# Side-chain swaps in a minibinder against a Eubacteriales thioesterase superfamily protein

The starting design is a 78-residue minibinder with this sequence: GYYADLGDGLEPYIAIFDKNGKILLEAVFDKEDKNSQDLIKNDADFVKFLSDTEVLLKTEKGKYYIVDMKKKKIELKQ

Its target is a thioesterase superfamily protein from Eubacteriales, possibly a single domain of it: MIEPYERKTNYYETDQMAIIHHSNYVRYLEEARLYYMEQFGLPYRYVEEQGILIPVLGVSVEYKKSIVYGDTIVVQQWIDSFSPVKFSMCYEIRNKETGELHATATSKHCFVDKNLSPIRLRKGYPQIYEKFKSAAEQDREALDRRKKEQ

Folding the sequences together gives this model.
Amino acid sequence: MIEPYERKTNYYETDQMAIIHHSNYVRYLEEARLYYMEQFGLPYRYVEEQGILIPVLGVSVEYKKSIVYGDTIVVQQWIDSFSPVKFSMCYEIRNKETGELHATATSKHCFVDKNLSPIRLRKGYPQIYEKFKSAAEQDREALDRRKKEQ
Amino acid sequence: GYYADLGDGLEPYIAIFDKNGKILLEAVFDKEDKNSQDLIKNDADFVKFLSDTEVLLKTEKGKYYIVDMKKKKIELKQ
């Protein structure tokens, strides 16, 4: 797996009790996903310039422990499923200092053109397909190692 | 017309599309299925429906396969 995405919480993300409002977790997932793509040579701007959009089809978040203002979070993420037409991601949001699990999440995505029509990713954009495939394979190998260590 | 798109990301995957790009059938197959590997390696494409859940695919080398998208089974036709 790649290095986790890291960011500090901001005051404007909190409610009046200095607890990060649950809606911001979805934005953290997006930030983390953009970071993930950059690490595999797929900056979102580059992908869009090729005529590929990657819309979010769904997001699920399980809130475990509150994040408070001043905390630094790390987001560990990986591709959970991948095909030429769609992929899903899993996320773990942890406190950098304590290692405490704040949330787990999933997201689902597909590949479309600017008209939101499906594209033939493997045949039409083989270099992009292979980078996604390589990232997914790397994540699968890392997950298999984690499962054997449990 | 209709077309097929295939890949071997984490598992072998086959989808059948209509002319507008809508997915009509899709399935994931066993990674060890040699017929799915042949279909993907040889850029197989759609020939016709055999039923609501079965399709005929043809590889670039001229092999025909019957693909059951519900039962996730692939048989060489001949």

Every structure and effect described here is computed, not measured.

In the binder's first strand, Tyr3 rests against target Arg120, and Ala4 makes a backbone hydrogen bond to it. In the next loop, Asp8 and Gly9 make backbone hydrogen bonds to target Tyr129, Asp8 and Glu11 form salt bridges with target Lys133 and Arg140 respectively, and Leu10 lies against target Ser81, Ala136 and Arg140. Binder Tyr13 and Phe17 together cover target Ser83, Pro84, Val85 and Pro118, while Glu26 pairs with target Lys86. Binder Ile40 makes a backbone hydrogen bond to target Arg122, and Asp43 pairs with that arginine and leans on Lys123.

Each mutant is built on the template, meaning the best design so far. All swaps are in the binder, and residues numbered above 78 belong to the target.

1. With Asp8Glu/Glu11Leu/Asp43Thr, the predicted association with the target deteriorates sharply. The original acids pair with target Lys133, Arg140 and Arg122, whereas the mutant cannot be placed reliably. Removing two negative charges from beside a basic surface is a plausible cause, though no single swap can be blamed.

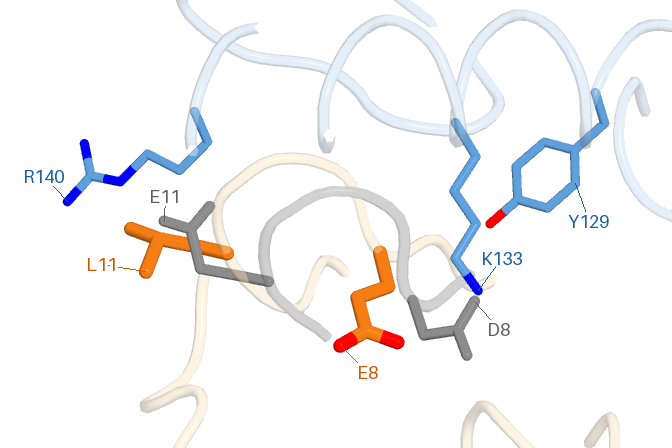
Asp8Glu and Glu11Leu near target Tyr129, Lys133 and Arg140, with old side chains gray, new ones orange and target residues blue. Each close-up shows one of several predicted models, with close polar atoms joined by dashes; a bond that most other predictions lack is treated as absent in the text.

2. Consider Tyr3Trp, which tends to leave predicted binding alone. Either ring rests on target Arg120. Binder Asp8 gains a salt bridge to Arg122, but Ala4 loses its hydrogen bond and Glu11 its salt bridge, so the changes may cancel. The starting design remains the template.

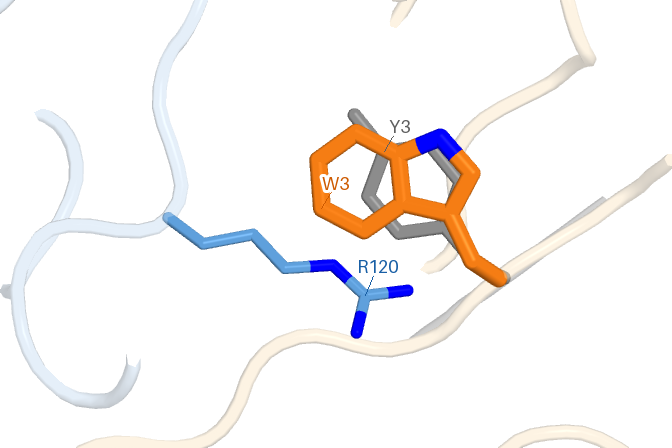
Tyr3Trp beside target Arg120.

3. Due to Leu6Ile, the modelled interaction is undermined. Leu6, in the first strand, only grazes target Pro84 and Arg122, so its contacts explain little, and the mutant's placement is uncertain. Isoleucine branches closer to the backbone and may disturb the local shape.

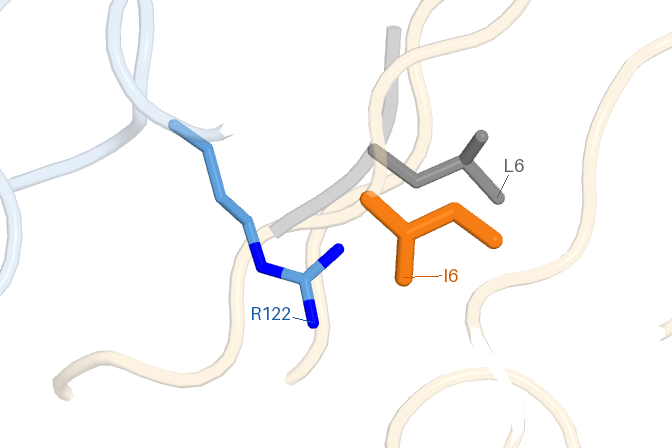
Leu6Ile beside target Arg122.

4. After Leu10Gly, the binder is expected to bind far more loosely. Glycine has no side chain to lay against target Ser81, Ala136 and Arg140, and no dependable arrangement of the complex emerges. Lost packing and a floppier loop could both contribute.

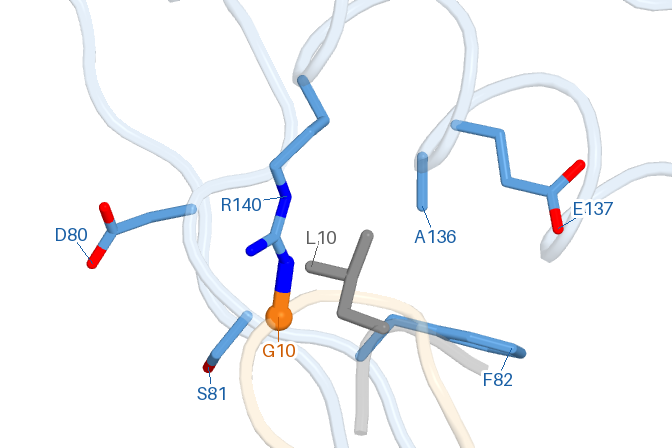
Leu10Gly among target Ser81, Phe82, Ala136 and Arg140.

5. Swapped into the template, Gly7Ser/Leu10Gly/Ile40Phe severely impairs predicted binding. Gly7 originally brushes target Pro84, Arg122 and Tyr129, and Ile40 bonds to Arg122; the new contacts are uncertain. Since Leu10Gly is so damaging alone, this says little about the other two swaps.

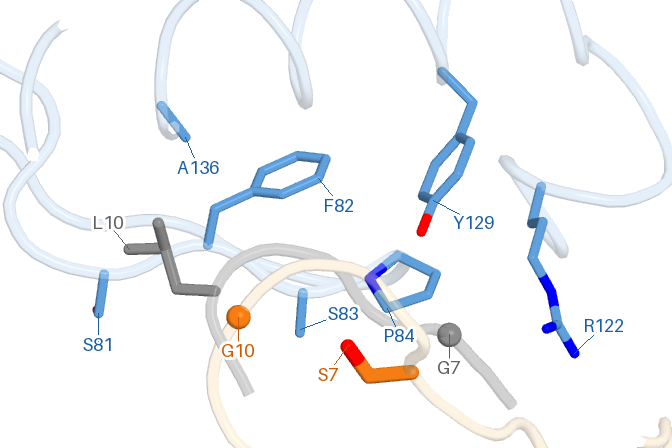
Leu10Gly and Gly7Ser near target Ser81, Pro84, Arg122, Tyr129 and Ala136.

6. With Asp43Tyr, the computed association seems to improve. This loop position gives up its salt bridge to target Arg122 and instead packs against both Arg122 and Lys123, while binder Asp8 picks up a salt bridge to Arg122. An aromatic ring probably suits these long side chains, and the arginine still has an acidic partner. This mutant becomes the template.

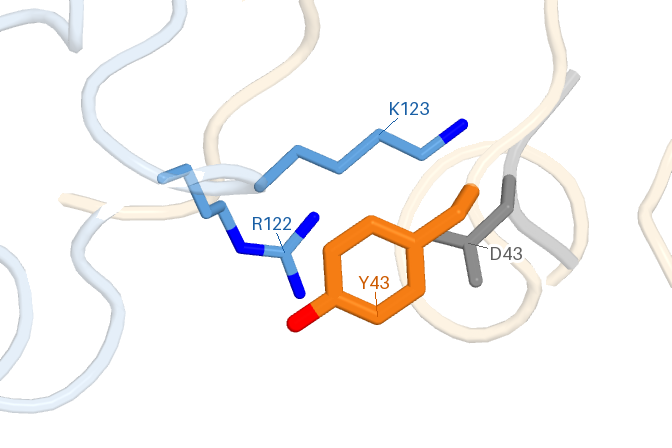
Asp43Tyr beside target Arg122 and Lys123.

7. Consider Asp8Lys, which greatly worsens predicted binding. The aspartate pairs with target Arg122 and Lys133 and hydrogen-bonds to Tyr129, but the lysine mutant finds no convincing position. A positive charge between two other positive charges presumably turns attraction into repulsion.

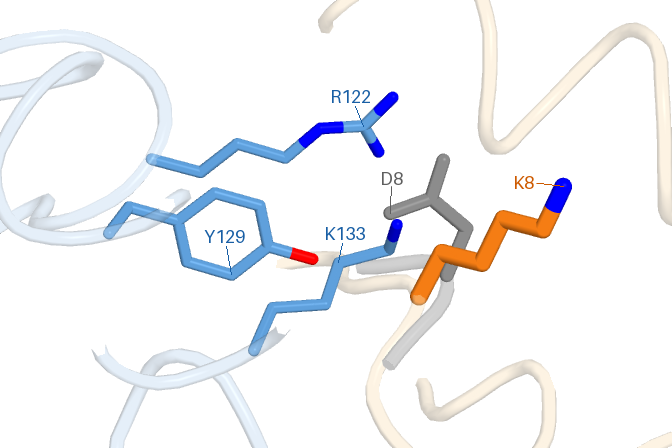
Asp8Lys among target Arg122, Tyr129 and Lys133.

8. Due to Asp5Glu, the modelled interaction is reinforced. In the first strand, aspartate merely rests against target Arg120. Glutamate, one methylene longer, adds a salt bridge to it and reaches Val85, while binder Asp8 settles against Lys133. The charge is unchanged, so reach is the likely advantage. Glu5 joins Tyr43 in the template.

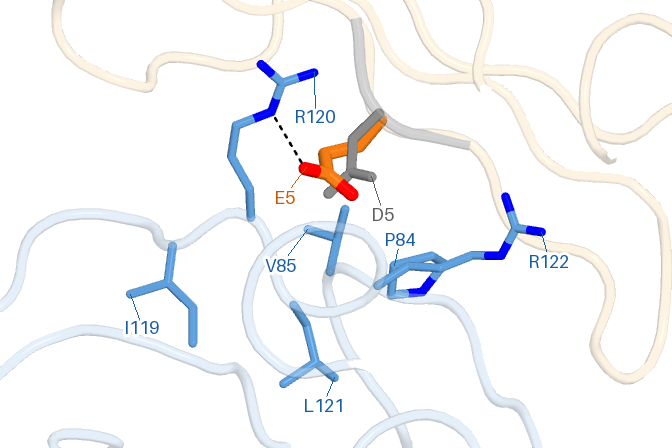
Asp5Glu near target Pro84, Val85, Arg120 and Arg122.

9. After Leu10Gly on this newer template, the binder is again expected to bind far more loosely. Packing against target Ser81, Ala136, Glu137 and Arg140 shrinks to a faint touch on Arg140. Binder Leu6 gains a backbone hydrogen bond to Arg122, but Asp8 loses its Arg122 salt bridge and a hydrogen bond to Tyr129, suggesting that leucine also steadies its loop neighbors.

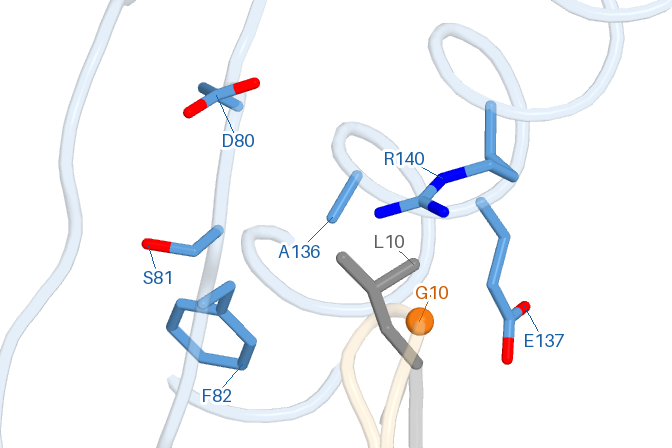
Leu10Gly among target Ser81, Ala136, Glu137 and Arg140.

10. Swapped into the template, Ile40Ser impairs computed binding. This helix position keeps its backbone hydrogen bond to target Arg122. Binder Gly9 loses its bond to Tyr129, although Leu6 and Asp8 gain contacts with Arg122, and Asp45 pairs with Lys123. The contacts give no clear explanation; isoleucine's bulk may help position the helix.

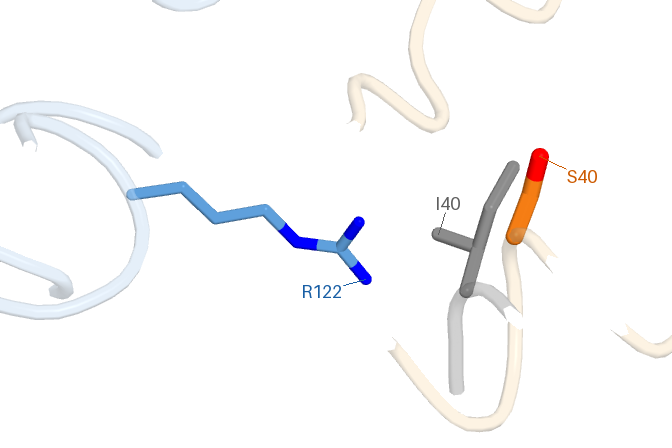
Ile40Ser beside target Arg122.

11. With Leu10Asp/Ile23Met/Glu26Gln, the predicted association deteriorates badly. The swaps put a charge where leucine packs, alter a marginal contact with target Val85 and neutralize the partner of target Lys86. With no trustworthy placement for the mutant, their effects cannot be separated.

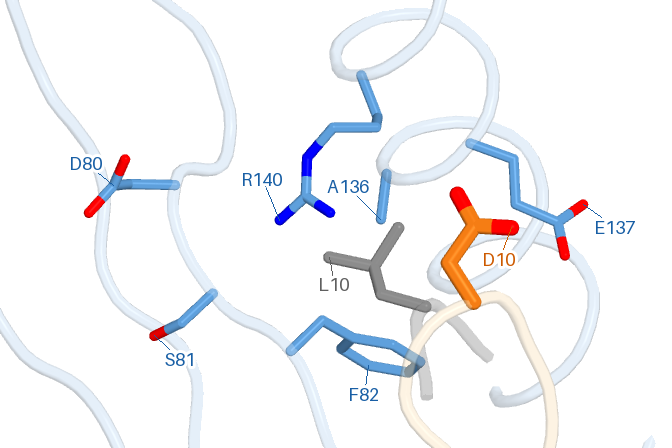
Leu10Asp near target Ser81, Ala136, Glu137 and Arg140, with the mutant laid onto the template's pose.

12. Consider Glu5Asp/Asp8Gly/Leu10Val, which makes modelled binding much worse. All three side chains shrink. Position 5 loses its salt bridge to target Arg120, position 8 keeps only its backbone bond to Tyr129, and valine reaches Glu137 and Arg140 but not Ser81 or Ala136. Binder Gly9 trades Tyr129 for backbone bonds to Phe82 and Lys133, which suggests a shifted loop.

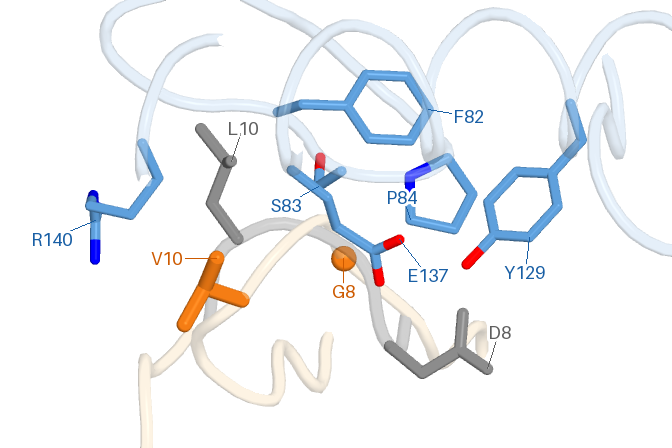
Asp8Gly and Leu10Val near target Phe82, Tyr129, Glu137 and Arg140, with the old binder laid onto the new pose.

13. Due to Leu10Phe, the predicted interaction is undermined. The ring still meets target Ser81, Ala136 and Arg140 but misses Glu137, and binder Gly9 loses its bond to Tyr129. The cost is smaller than with glycine, so hydrophobic bulk appears useful, with leucine's shape the better fit.

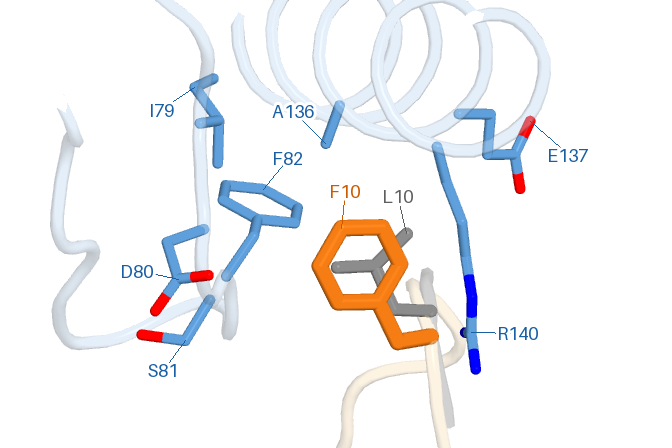
Leu10Phe among target Ser81, Ala136, Glu137 and Arg140.

14. After Glu5Trp, the binder is predicted to bind much more loosely. Glutamate lies along target Val85 and Arg120 and pairs with the latter, whereas the mutant has no well-defined seat. Tryptophan lacks the charge and may be too broad for this space.

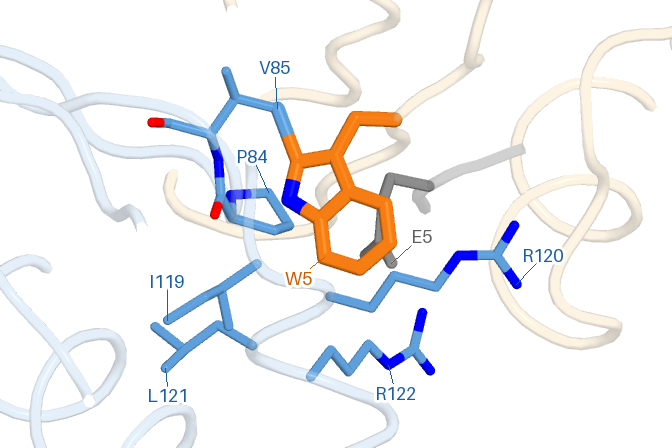
Glu5Trp near target Pro84, Val85, Arg120 and Arg122.

15. Swapped into the template, Tyr43Lys impairs modelled binding. Tyrosine's packing against target Arg122 and Lys123 disappears, and lysine makes no lasting contact, perhaps because those residues repel it. New links from binder Leu6 to Arg122 and from Asp45 to Lys123 do not make up the difference.

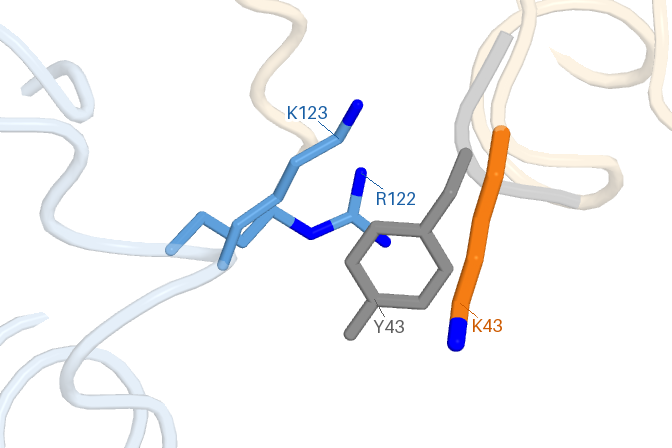
Tyr43Lys beside target Arg122 and Lys123.

16. With Tyr3Trp/Val28Thr/Lys34Pro, the computed association seems to improve. Tryptophan covers target Pro118 as well as Arg120, although binder Glu5 loses its salt bridge to that arginine. Positions 28 and 34 make no consistent target contact before or after. The wider ring may help, but it was neutral alone in mutant 2 and the other swaps could act through the fold, so credit belongs to the set. All three enter the template.

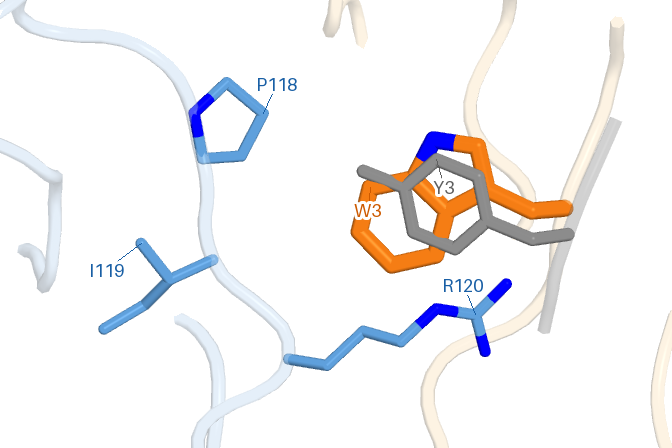
Tyr3Trp beside target Pro118, Ile119 and Arg120.

17. Consider Asp8Glu/Glu26Leu/Glu60Arg, which drastically worsens predicted binding. In the template, Asp8 pairs with target Arg122 and Lys133, Glu26 with Lys86, and Glu60 with Lys123. Lengthening one acid, removing another and reversing the third probably spoils this charge matching, though the mutant's own contacts are too uncertain to read.

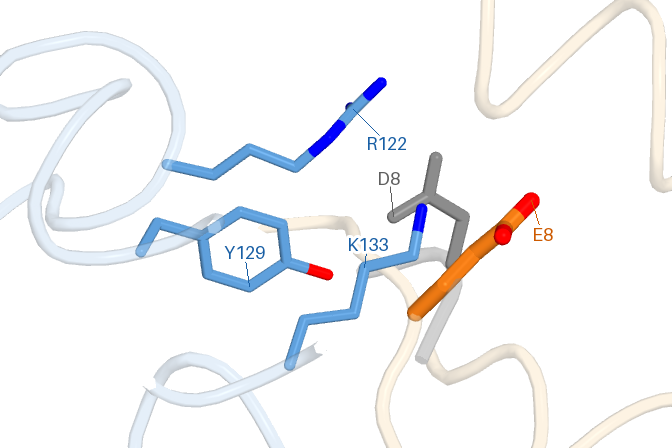
Asp8Glu near target Arg122, Tyr129 and Lys133, with the mutant laid onto the template's pose.

18. Due to Glu5Asp, the modelled interaction is undermined. In this template Glu5 touches target Pro84, Val85 and Arg120 and hydrogen-bonds to the backbone of Arg122; aspartate retains only Pro84. Binder Gly9 also lets go of Tyr129, and Leu10 of Ser81. Length thus seems to matter even without the Arg120 salt bridge.

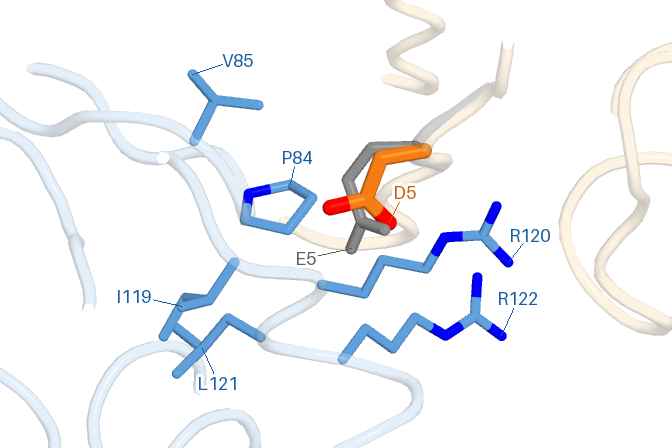
Glu5Asp near target Pro84, Val85, Arg120 and Arg122.

19. After Asp8Glu alone, the binder is expected to bind far more loosely. Glutamate keeps the salt bridge to target Lys133 and the backbone bond to Tyr129, but loses Arg122 and the additional hydrogen bond to Tyr129. Binder Gly9 and Leu10 part from Tyr129 and Ser81 respectively, as though the extra methylene displaces the loop. This swap may account for much of the loss in mutants 1 and 17.

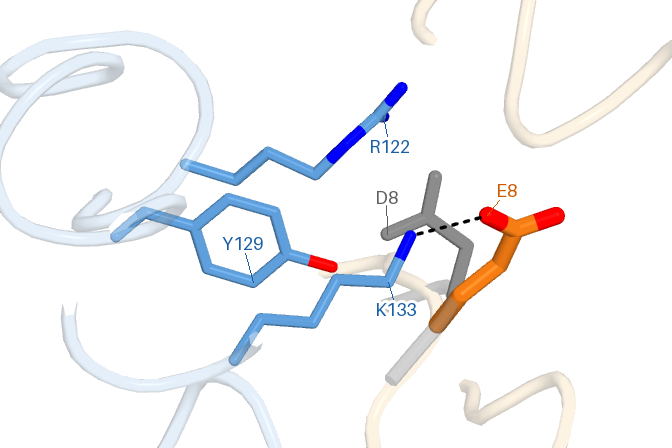
Asp8Glu among target Arg122, Tyr129 and Lys133.

The best design overall is mutant 16, which carries Tyr3Trp/Asp5Glu/Val28Thr/Lys34Pro/Asp43Tyr relative to the start. Its interface is confidently modelled, and its predicted binding is far better than the starting design's.

Its sequence is: GYWAELGDGLEPYIAIFDKNGKILLEATFDKEDPNSQDLIKNYADFVKFLSDTEVLLKTEKGKYYIVDMKKKKIELKQ

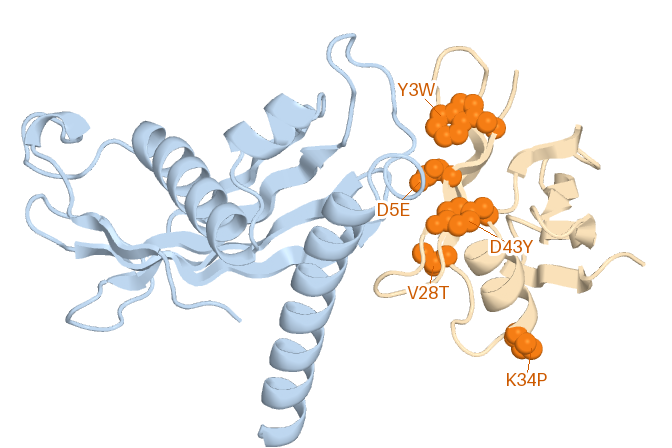
The final complex, with the target pale blue, the binder pale orange and the side chains that differ from the start as orange spheres.

Against this target, the predictions favor well-placed acids and hydrophobic packing on a largely basic surface. The binder loop from position 8 to 10 is especially demanding. Position 8 does best as a short aspartate between target Arg122 and Lys133, and position 10 as a leucine spanning Ser81, Ala136, Glu137 and Arg140. Position 5 prefers the longer glutamate, reaching Val85 and Arg120, and position 43 prefers tyrosine against Arg122 and Lys123. Either tyrosine or tryptophan serves at position 3. Binder Tyr13 and Phe17 cover the patch around target Val85, and Glu26 and Glu60 pair with target lysines, though none of these is tested alone.

The predictions argue against lengthening Asp8 or reversing its charge, stripping or enlarging Leu10, shortening Glu5 or making it bulky, and putting lysine at position 43. They also favor keeping Leu6 and Ile40, whose side chains seem to matter more than their contacts suggest. Even aspartate and glutamate are not interchangeable here, since each site appears to want its own reach.